The surface considered here poses a mixed chemical problem. Aromatic side chains (F24, F51, F94) lie beside arginines (R29, R92) and an acid (E54), and the edges of the strands expose backbone polar groups. A binder therefore has to cover greasy area without stranding charge or leaving hydrogen-bonding groups unsatisfied. The target is the AraC-type arabinose-binding/dimerisation domain-containing protein from Bacteria; in this family, such domains typically sense a small molecule and help the protein pair up. All structures and all outcomes below are computed, and none has been measured.

Target sequence: MDPVPIYTPSDWLHDATRPPAAPFGSAGRFAVPLHGGRFDRHFHDTAELWFVAEGRAKILVDGAERYVQSGDIVLTLAGDEHDFIEVYETVRGFFAESPVPPGGRGGHRHTDPGLAAGHDVPTRPLPGDFPARHGDGAARKGTA

Starting binder sequence: MDFDSLDDESWAEAIALNHENAKEFLRRFRENRKDSPEAAAVEALLEASIGMFKQMLEQYEARR

The predicted pose of the binder on its target:
């Protein structure tokens, strides 16, 4: 049994399950699949990191659209509205939120209550201006 | 975990990249850090996340 379960692939931490001394307000994994991915545009009272492990997408953070791919880290500060705009390859990643500050609450906050229902994230072909893959253009080791 | 769509070596490479980038992000964040509770919370979050990635890589190595 893993004595520190907050890093298990199958579980995530949130207000109801978080150990009292945990360094996260919440932590877990997320995905935005090709075809049928959904996301709700929101902000938090917490800071949040996304660690993109797989995939390619366009996201929104605090009014700016940007491309993300495997290896990218996205920081959103408290109040930064964020969203997934388009998905080009299924996105999988990890998120971690800071502890809730005094006077704040956990969970998603919305500038308009209608946003809470979320939206489909459109699947699109990879744009021609999408950045090169991080690390290099070489094939996997063992194929050269 | 939901990494079954890629082979283990491809996933280990992606997680290792995230781990190295998180360490570099923390280094840069510390160099430019404002003295604020929010900045302290982000720094703590980055440190914890780096630990998470290390644990994930150890789990991958244990399966090889």
């Amino acid at each position: 049994m893993d004595p520190v379960p907050i890093y298990t692939p199958s579980d995530w931490l949130h207000d109801a399950t978080r150990p009292p001394a945990a360094p996260f307000g919440s932590a877990g994994r997320f995905a935005v699949p090709l075809h049928g991915g959904r996301f709700d545009r929101h902000f938090h009272d917490t800071a949040e990191l996304w660690f993109v492990a797989e995939g390619r997408a366009k996201i929104l953070v605090d009014g700016a659209e940007r491309y993300v791919q495997s290896g990218d880290i996205v920081l959103t500060l408290a109040g930064d509205e964020h969203d997934f705009i388009e998905v080009y390859e299924t996105v999988r990643g990890f998120f971690a939120e800071s502890p809730v500050p005094p006077g704040g609450r956990g969970g998603h906050r919305h500038t308009d209550p209608g946003l809470a229902a979320g939206h489909d994230v459109p699947t699109r072909p990879l744009p021609g201006d999408f950045p090169a893959r991080h690390g290099d253009g070489a094939a996997r080791k063992g194929t050269a | 975990m939901d990494f079954d769509s890629l082979d283990d070596e491809s996933w280990a490479e992606a997680i290792a990249l995230n781990h190295e980038n998180a360490k570099e992000f923390l280094r840069r964040f510390r160099e430019n850090r404002k003295d604020s509770p929010e900045a302290a919370a982000v720094e703590a979050l980055l440190e914890a996340s780096i630990g998470m990635f290390k644990q994930m890589l150890e789990q991958y190595e244990a399966r090889r």

The binder is a 64-residue minibinder: a short N-terminal loop followed by two helices. In the starting model, the binder's helix 1 lays L17, N18, N21 and F25 along the target's strands, while its helix 2 contributes V42, L45, L46, A48, S49, M52, F53 and M56. Each variant is compared with the reference, meaning the best design so far, and "the score" is the computed ranking of predicted binding.

The edit W11→F is at the start of the binder's helix 1. The variant is level with the reference by the score, and the reference stays. In the reference, the binder's W11 rests against the target's A53; F11 keeps no lasting contact with the target. The smaller ring probably reaches less far, and the unchanged score suggests that the tryptophan's contact was worth little.

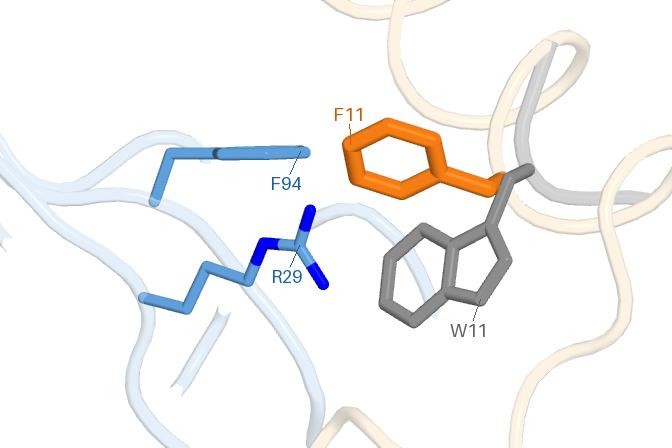
Close-up of W11→F with the old side chain in gray, the new one in orange and the target's R29 and F94 in blue, the old binder being laid onto the new pose. These views use one predicted model apiece and draw its polar contacts as dashes; the text follows the consensus of the predictions, so the two can differ.

The next variant combines S10→A, at the start of the binder's helix 1, with L45→F and L46→F in the middle of helix 2. It is inferior by the score and is not carried forward. In the reference, the binder's L45 nestles among the target's F24, E48, L49, A96, E97 and S98, and L46 sits against L49, while S10 has no lasting contact. The variant's predicted pose is too uncertain for its new contacts to be read. Two larger rings may not fit where leucines did, but the three edits cannot be separated.

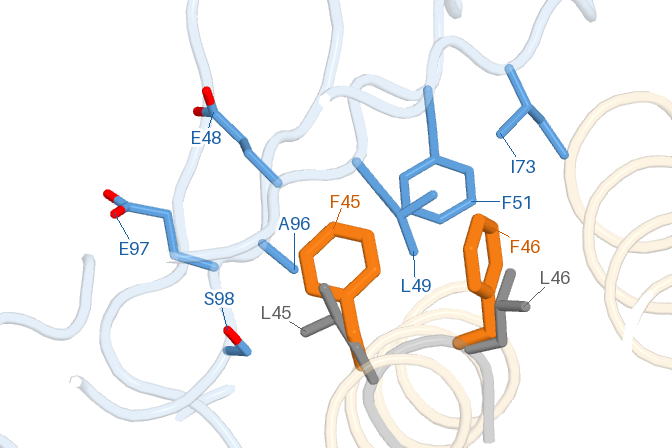
Close-up of L45→F and L46→F, the variant laid onto the earlier design's pose, with the target's E48, L49, F51, I73, A96, E97 and S98.

N18→V changes a residue in the middle of the binder's helix 1, on the face turned toward the target. By the score this variant is far superior, and it becomes the reference. The binder's N18 had used its side chain to hydrogen-bond to the backbone of the target's V52 and had rested against G71. V18 gives up that hydrogen bond and lies against the target's F51, A53 and F94 instead. The binder's N21 gains contact with the target's G71 as L17 loses it, and the binder's Q55 now meets the target's P3. The likely reason is polarity: a small greasy side chain suits these neighbors better than an amide does.

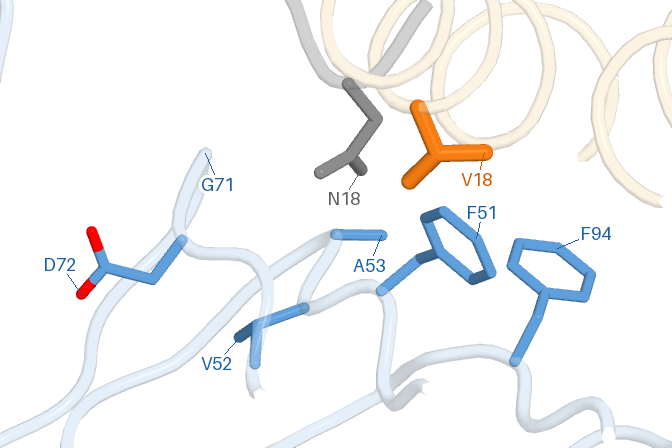
Close-up of N18→V with the target's F51, V52, A53, G71, D72 and F94.

W11→E returns to the start of the binder's helix 1, this time exchanging an aromatic ring for an acid. The variant is superior by the score and is carried forward. In the current reference, the binder's W11 lies against the target's R29 and F94; E11 forms a salt bridge with R29. The contact between the binder's Q55 and the target's P3 disappears. Opposite charge is the plain inference, since an acid can pair with the arginine in a way that neither tryptophan nor phenylalanine can.

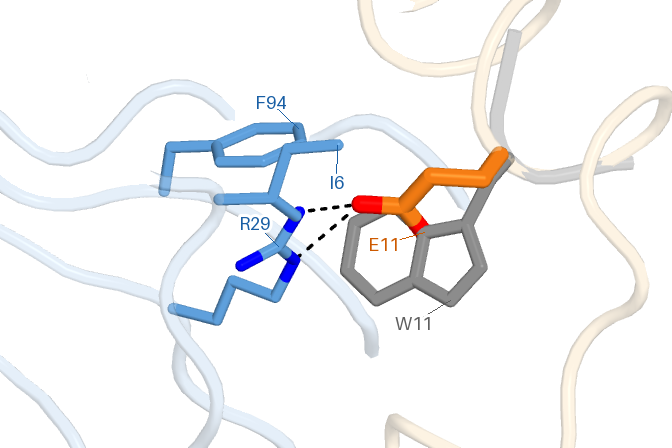
Close-up of W11→E with the target's I6, R29 and F94.

V18→N puts the amide back in helix 1 of the binder, now with E11 in place. The variant is far inferior by the score, so V18 is kept. The binder's V18 touches the target's F51, A53 and F94, whereas N18 keeps F51 and F94 but loses A53. The earlier hydrogen bond to the backbone of the target's V52 does not reappear, and the binder's F3 also loses its contact with the target's R92. An amide held against aromatic rings with no polar partner is probably a poor exchange for valine, which agrees with the result of the opposite edit.

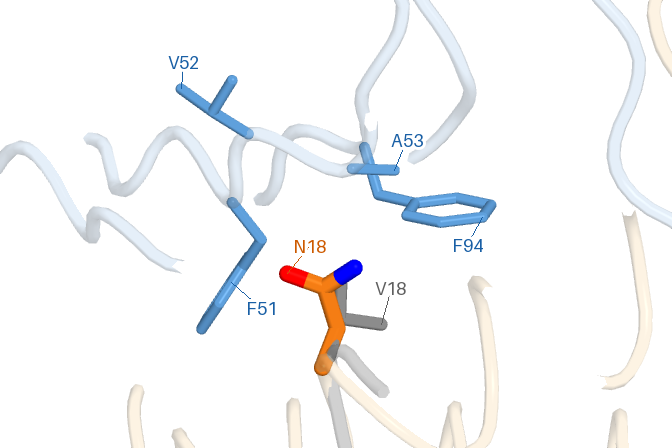
Close-up of V18→N with the target's F51, V52, A53 and F94.

F53→L shortens an aromatic residue in the second half of the binder's helix 2. This variant, too, is far inferior by the score, and the reference is unchanged. The binder's F53 bridges two aromatic residues of the target, F51 and F94, while L53 reaches only F51. The binder's V18 loses F94 as well, though its L17 gains the target's G71. The smaller, non-aromatic side chain probably leaves the area around F94 less well covered.

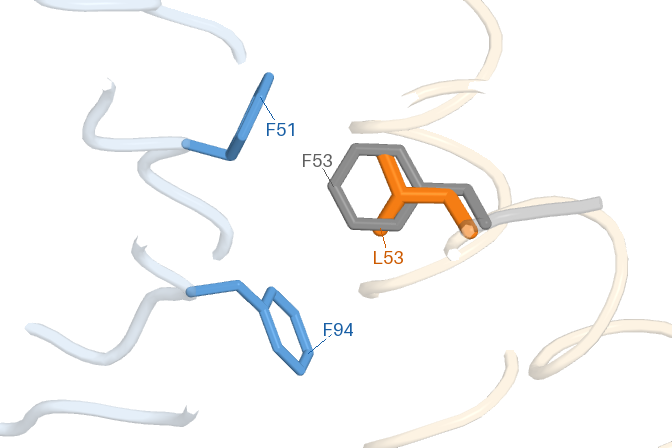
Close-up of F53→L with the target's F51 and F94.

A14→G removes a methyl group from the binder's helix 1, one turn before V18. The variant is superior by the score and becomes the reference. Contact at the position itself is slight both before and after: A14 grazes the target's A53 and F94, and G14 grazes A53, S70 and G71. The larger changes come with a shift of the whole pose. The binder's D8 forms a salt bridge with the target's R92, though it also comes near the like-charged E54, and the binder's S10 hydrogen-bonds to E54. In exchange, the binder's F3 loses the target's R29 and R92, and V18 loses A53. Glycine usually loosens a helix, so the benefit may come from its small size, which could let the binder settle differently.

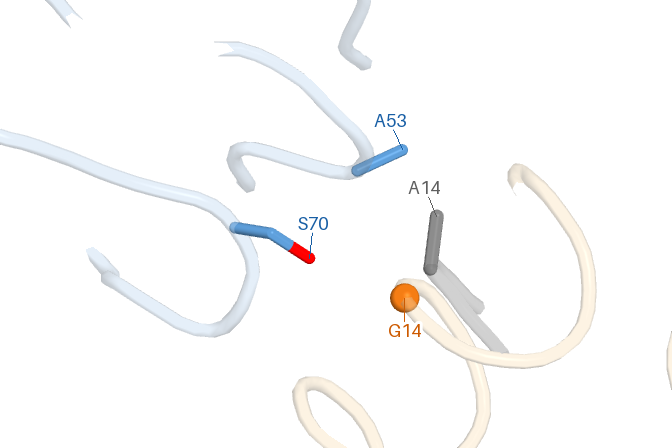
Close-up of A14→G with the target's A53 and S70, the old binder laid onto the new pose.

F25→L trims an aromatic residue farther along the binder's helix 1. The score does not separate this variant from the reference, which is retained. The binder's F25 covers the target's I73 and L75; L25 keeps I73 only. The pose moves, and the binder's L46 picks up the target's F51. That new contact may offset the lost one, and leucine is still greasy enough for aliphatic neighbors.

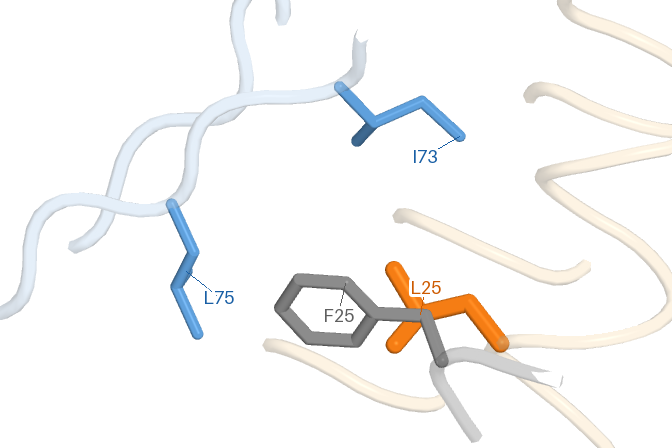
Close-up of F25→L with the target's I73 and L75.

M1→L alters the first residue of the binder's N-terminal loop. By the score the variant is neither superior nor inferior, and it is set aside. M1 only brushes the target's I6, Y7 and T8, whereas L1 settles against P9. Meanwhile, the backbone hydrogen bond from the binder's E11 to the target's E54 is lost. One greasy side chain replaces another at the edge of the interface, so a small effect is unsurprising.

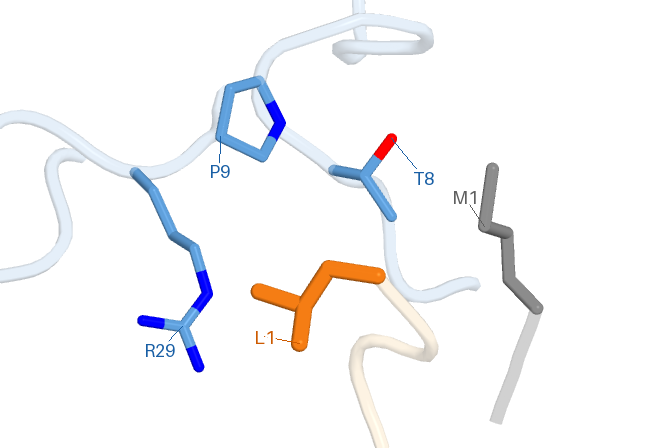
Close-up of M1→L with the target's T8, P9 and R29, the old binder laid onto the new pose.

Three edits arrive together in the next variant: D4→G and S5→P in the binder's N-terminal loop, and H19→R in helix 1. The variant is superior by the score and replaces the reference. Neither D4 nor H19 has a lasting contact with the target, and neither do G4 and R19. The binder's S5 hydrogen-bonds to the target's R29 through both its backbone and its side chain; P5 keeps only the backbone bond. With a shift in pose, the binder's F3 gains the target's A96 and V18 gains I73, while E11 loses its backbone hydrogen bond to E54. Proline and glycine both change how a loop can bend, which may help to place F3, but no variant shows which of the three edits matters.

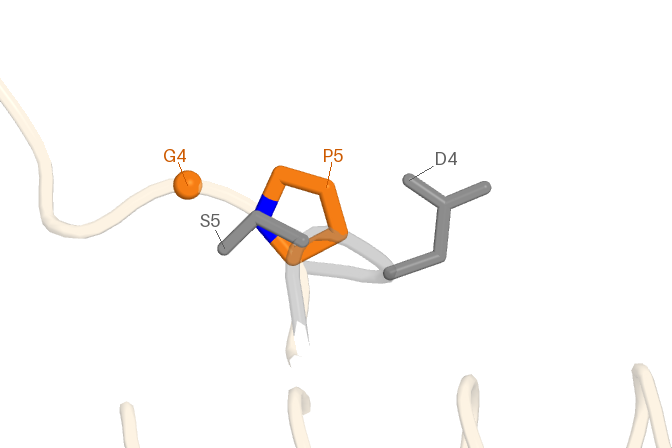
Close-up of S5→P and D4→G, the old binder laid onto the new pose, with no target residue near enough to be drawn.

E11→K reverses the charge at the start of the binder's helix 1. The variant is inferior by the score, and E11 stays. In the reference, the binder's E11 forms salt bridges with the target's R29 and R92 and also lies against R92 and F94. K11 makes only light contact with E54 and R92. Around it, the binder's F3 loses the target's A96, P5 loses its backbone hydrogen bond to R29, and L6 loses F94, while L46 gains F51. A positive side chain beside two arginines probably meets repulsion where the acid found partners.

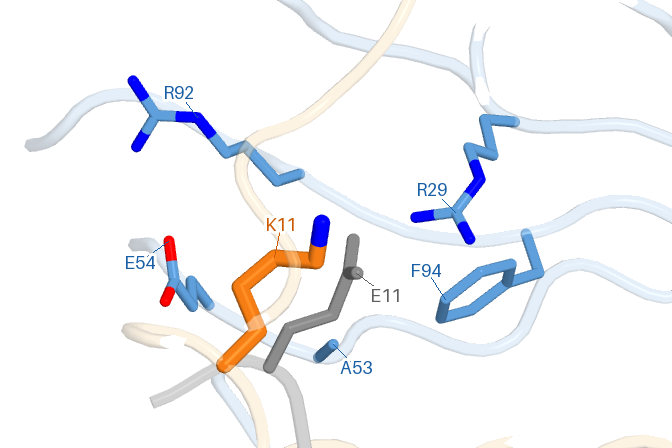
Close-up of E11→K with the target's R29, A53, E54, R92 and F94.

D2→E lengthens an acid in the binder's N-terminal loop. The result matches the reference by the score, so the edit is not adopted. The binder's D2 lightly touches the target's W12, A27 and G28, and E2 lies more firmly against A27. The pose shifts, and the binder's V18 loses the target's I73. The charge is unchanged and the residue is peripheral, which fits the flat result.

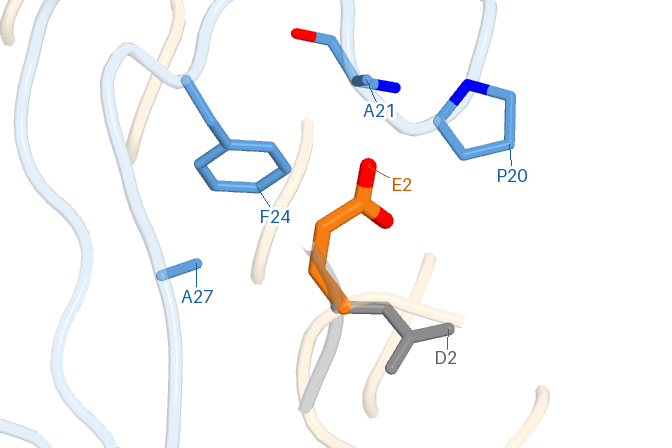
Close-up of D2→E with the target's P20, A21, F24 and A27, the old binder laid onto the new pose.

Another triple variant carries E20→R in the binder's helix 1, with M56→F and E61→R toward the end of helix 2. It is inferior by the score, and none of the edits is kept. Positions 20 and 61 have no lasting contact with the target before or after. The binder's M56 rests against the target's F94, and so does F56. Elsewhere, the binder's F3 loses the target's A96 and E11 loses F94, although E11 gains a backbone hydrogen bond to E54. Those losses may contribute, but the contacts do not show which edit is responsible.

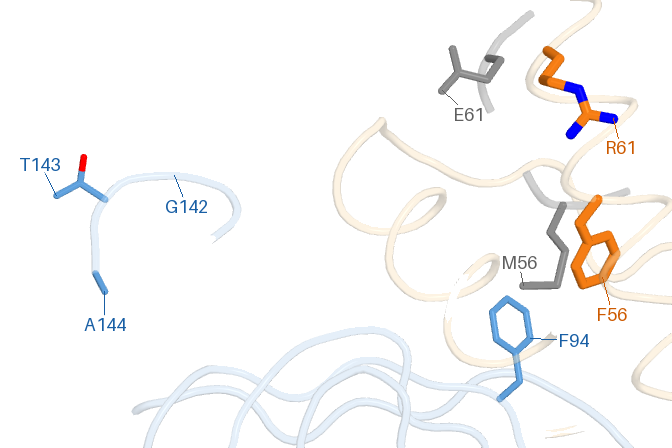
Close-up of M56→F and E61→R with the target's F94, G142, T143 and A144.

A44→V adds bulk to a small residue in the first half of the binder's helix 2. The variant ties with the reference by the score, and A44 remains. A44 grazes the target's P23, while V44 makes fuller contact with it as the pose shifts. The extra greasy surface probably meets too little of the target to count.

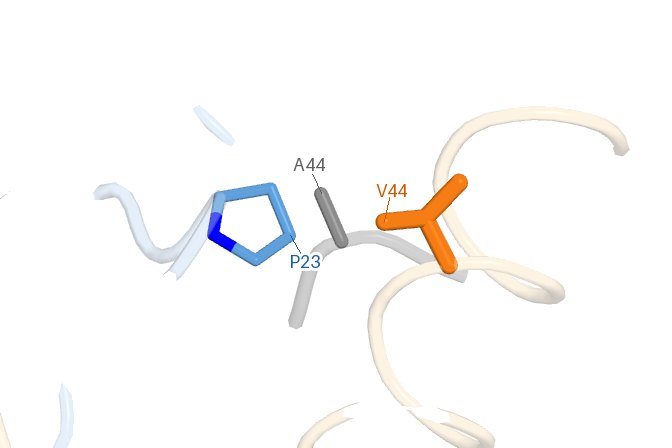
Close-up of A44→V with the target's P23.

F53→L appears again, now joined by its neighbors K54→L and Q55→A in the binder's helix 2. This time the variant is on a par with the reference by the score, and it is not carried forward. L53 once more keeps the target's F51 and loses F94. Positions 54 and 55 have no lasting contact with the target in either design. The same leucine was far inferior when tested alone in an earlier reference. Either the changed background or the two companion edits could account for the difference, and the contacts do not settle it.

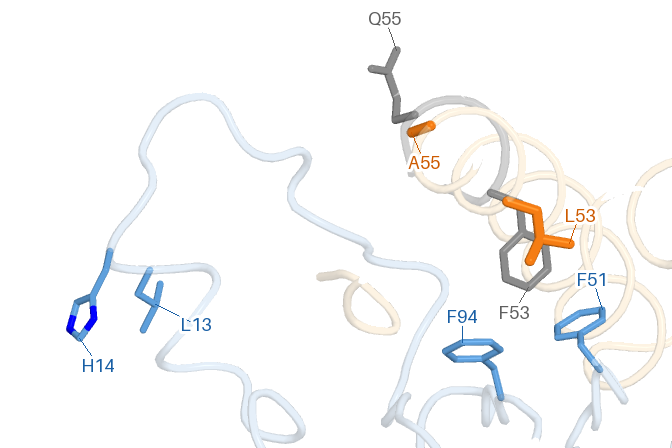
Close-up of F53→L and Q55→A with the target's L13, H14, F51 and F94.

D2→I replaces the acid in the binder's N-terminal loop with a greasy side chain. By the score, this variant cannot be told apart from the reference, and D2 stays. Where D2 only skims the target's W12, A27 and G28, I2 lies against Y7, L13 and F24. That is more contact for no predicted gain, and the contacts do not explain why.

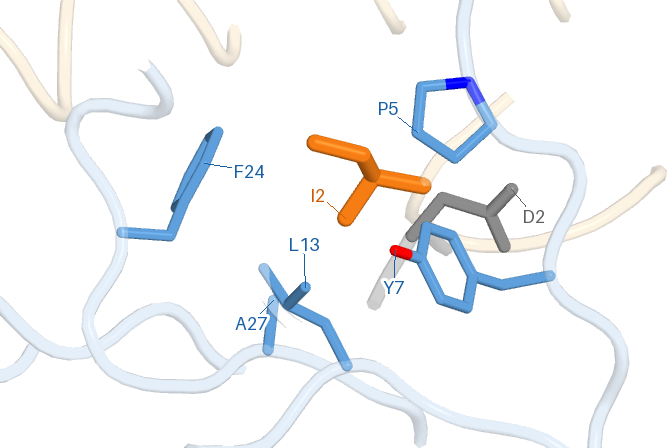
Close-up of D2→I with the target's P5, Y7, L13, F24 and A27, the old binder laid onto the new pose.

E20→K reverses a charge on the binder's helix 1. The variant equals the reference by the score, leaving the reference in place. Neither E20 nor K20 has a lasting contact with the target. The binder's M1 gains a backbone-to-backbone hydrogen bond with the target's Y7, and V18 loses I73. Distance from the target probably mutes the change in charge.

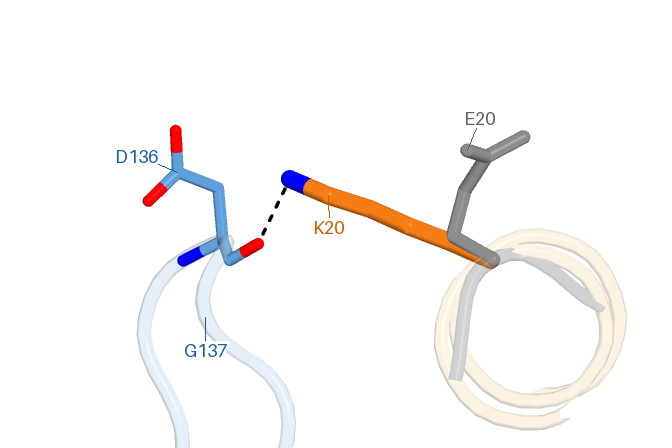
Close-up of E20→K with the target's D136 and G137, the old binder laid onto the new pose.

E47→Q neutralizes an acid in the middle of the binder's helix 2. Its score is essentially that of the reference, and the edit is dropped. The binder's residue 47 has no lasting contact with the target as either glutamate or glutamine, so the loss of charge probably has little to act on.

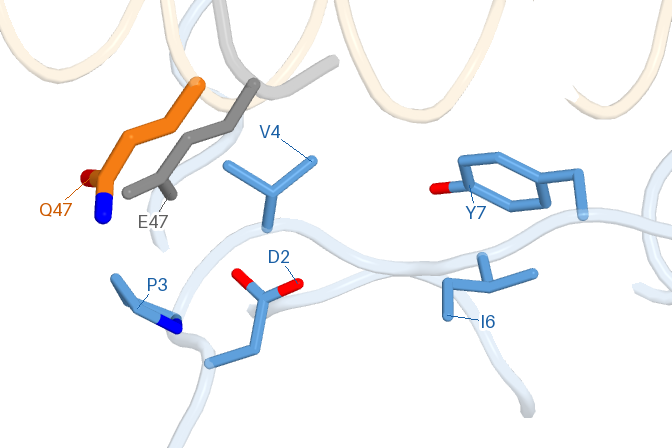
Close-up of E47→Q with the target's D2, P3, V4, I6 and Y7.

N21→K and A22→I in the binder's helix 1 are combined with E38→Y near the start of helix 2. The variant is far inferior by the score, and the reference stands. In the reference, the side chain of the binder's N21 hydrogen-bonds to the backbone of the target's G71, and that of E38 does the same with A78 while also resting against L77. A22 lightly touches I73. The variant's pose is too uncertain for any replacement contacts to be read. Losing two polar side chains that serve the target's backbone is a plausible cause, but the edits are not separated.

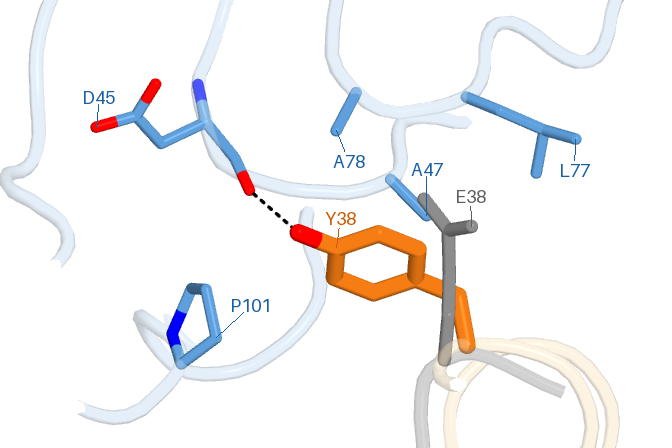
Close-up of E38→Y with the target's D45, A47, L77, A78 and P101.

The best design overall is therefore the variant that introduced D4→G, S5→P and H19→R on top of N18→V, W11→E and A14→G. By the score it is far superior to the starting binder, and its interface is predicted with confidence.

Final binder sequence: MDFGPLDDESEAEGIALVRENAKEFLRRFRENRKDSPEAAAVEALLEASIGMFKQMLEQYEARR

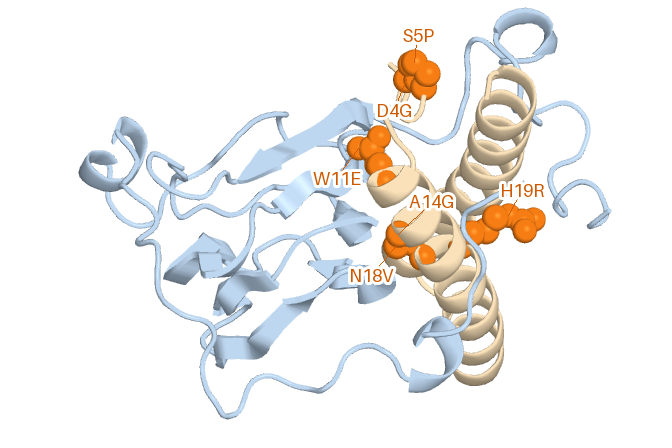
The whole final complex, with the target in pale blue, the binder in pale orange and the side chains that differ from the start shown as orange spheres.

What this target appears to want from a binder is a greasy center with charge placed precisely at its edge. The clearest lesson is at the binder's position 18, where the predictions favor valine over asparagine by a large margin in both directions. In the final model, V18 lies against the target's F51, G71 and I73, and a small aliphatic side chain suits that place better than an amide.

Position 11 calls for an acid. Tryptophan and phenylalanine scored alike there, glutamate was superior to tryptophan, and lysine was inferior to glutamate. With the target's R29 and R92 nearby, a positive charge is best avoided. The binder's D7 and D8 also form salt bridges in this area in the final model, but neither was tested by an edit.

At position 14 the predictions favor glycine over alanine, on the evidence of one variant and a shifted pose. The loop and helix edits at 4, 5 and 19 helped as a set, and their separate values remain unknown.

On helix 2, F53 is the safer choice for spanning the target's F51 and F94, although leucine was tolerated when it came with edits at 54 and 55 in a later reference. Leucines at 45 and 46 look preferable to a pair of phenylalanines, and N21 and E38 look worth keeping for their hydrogen bonds to the target's backbone. Both of these points rest on combined edits and stay provisional.

Other positions are more forgiving. Single edits at 1, 2, 20, 25, 44 and 47 left the score about where it was, so they offer room to change a sequence but little predicted gain. Extra contact at the rim, as at positions 2 and 44, is no substitute for the right polarity at 18 and the right charge at 11.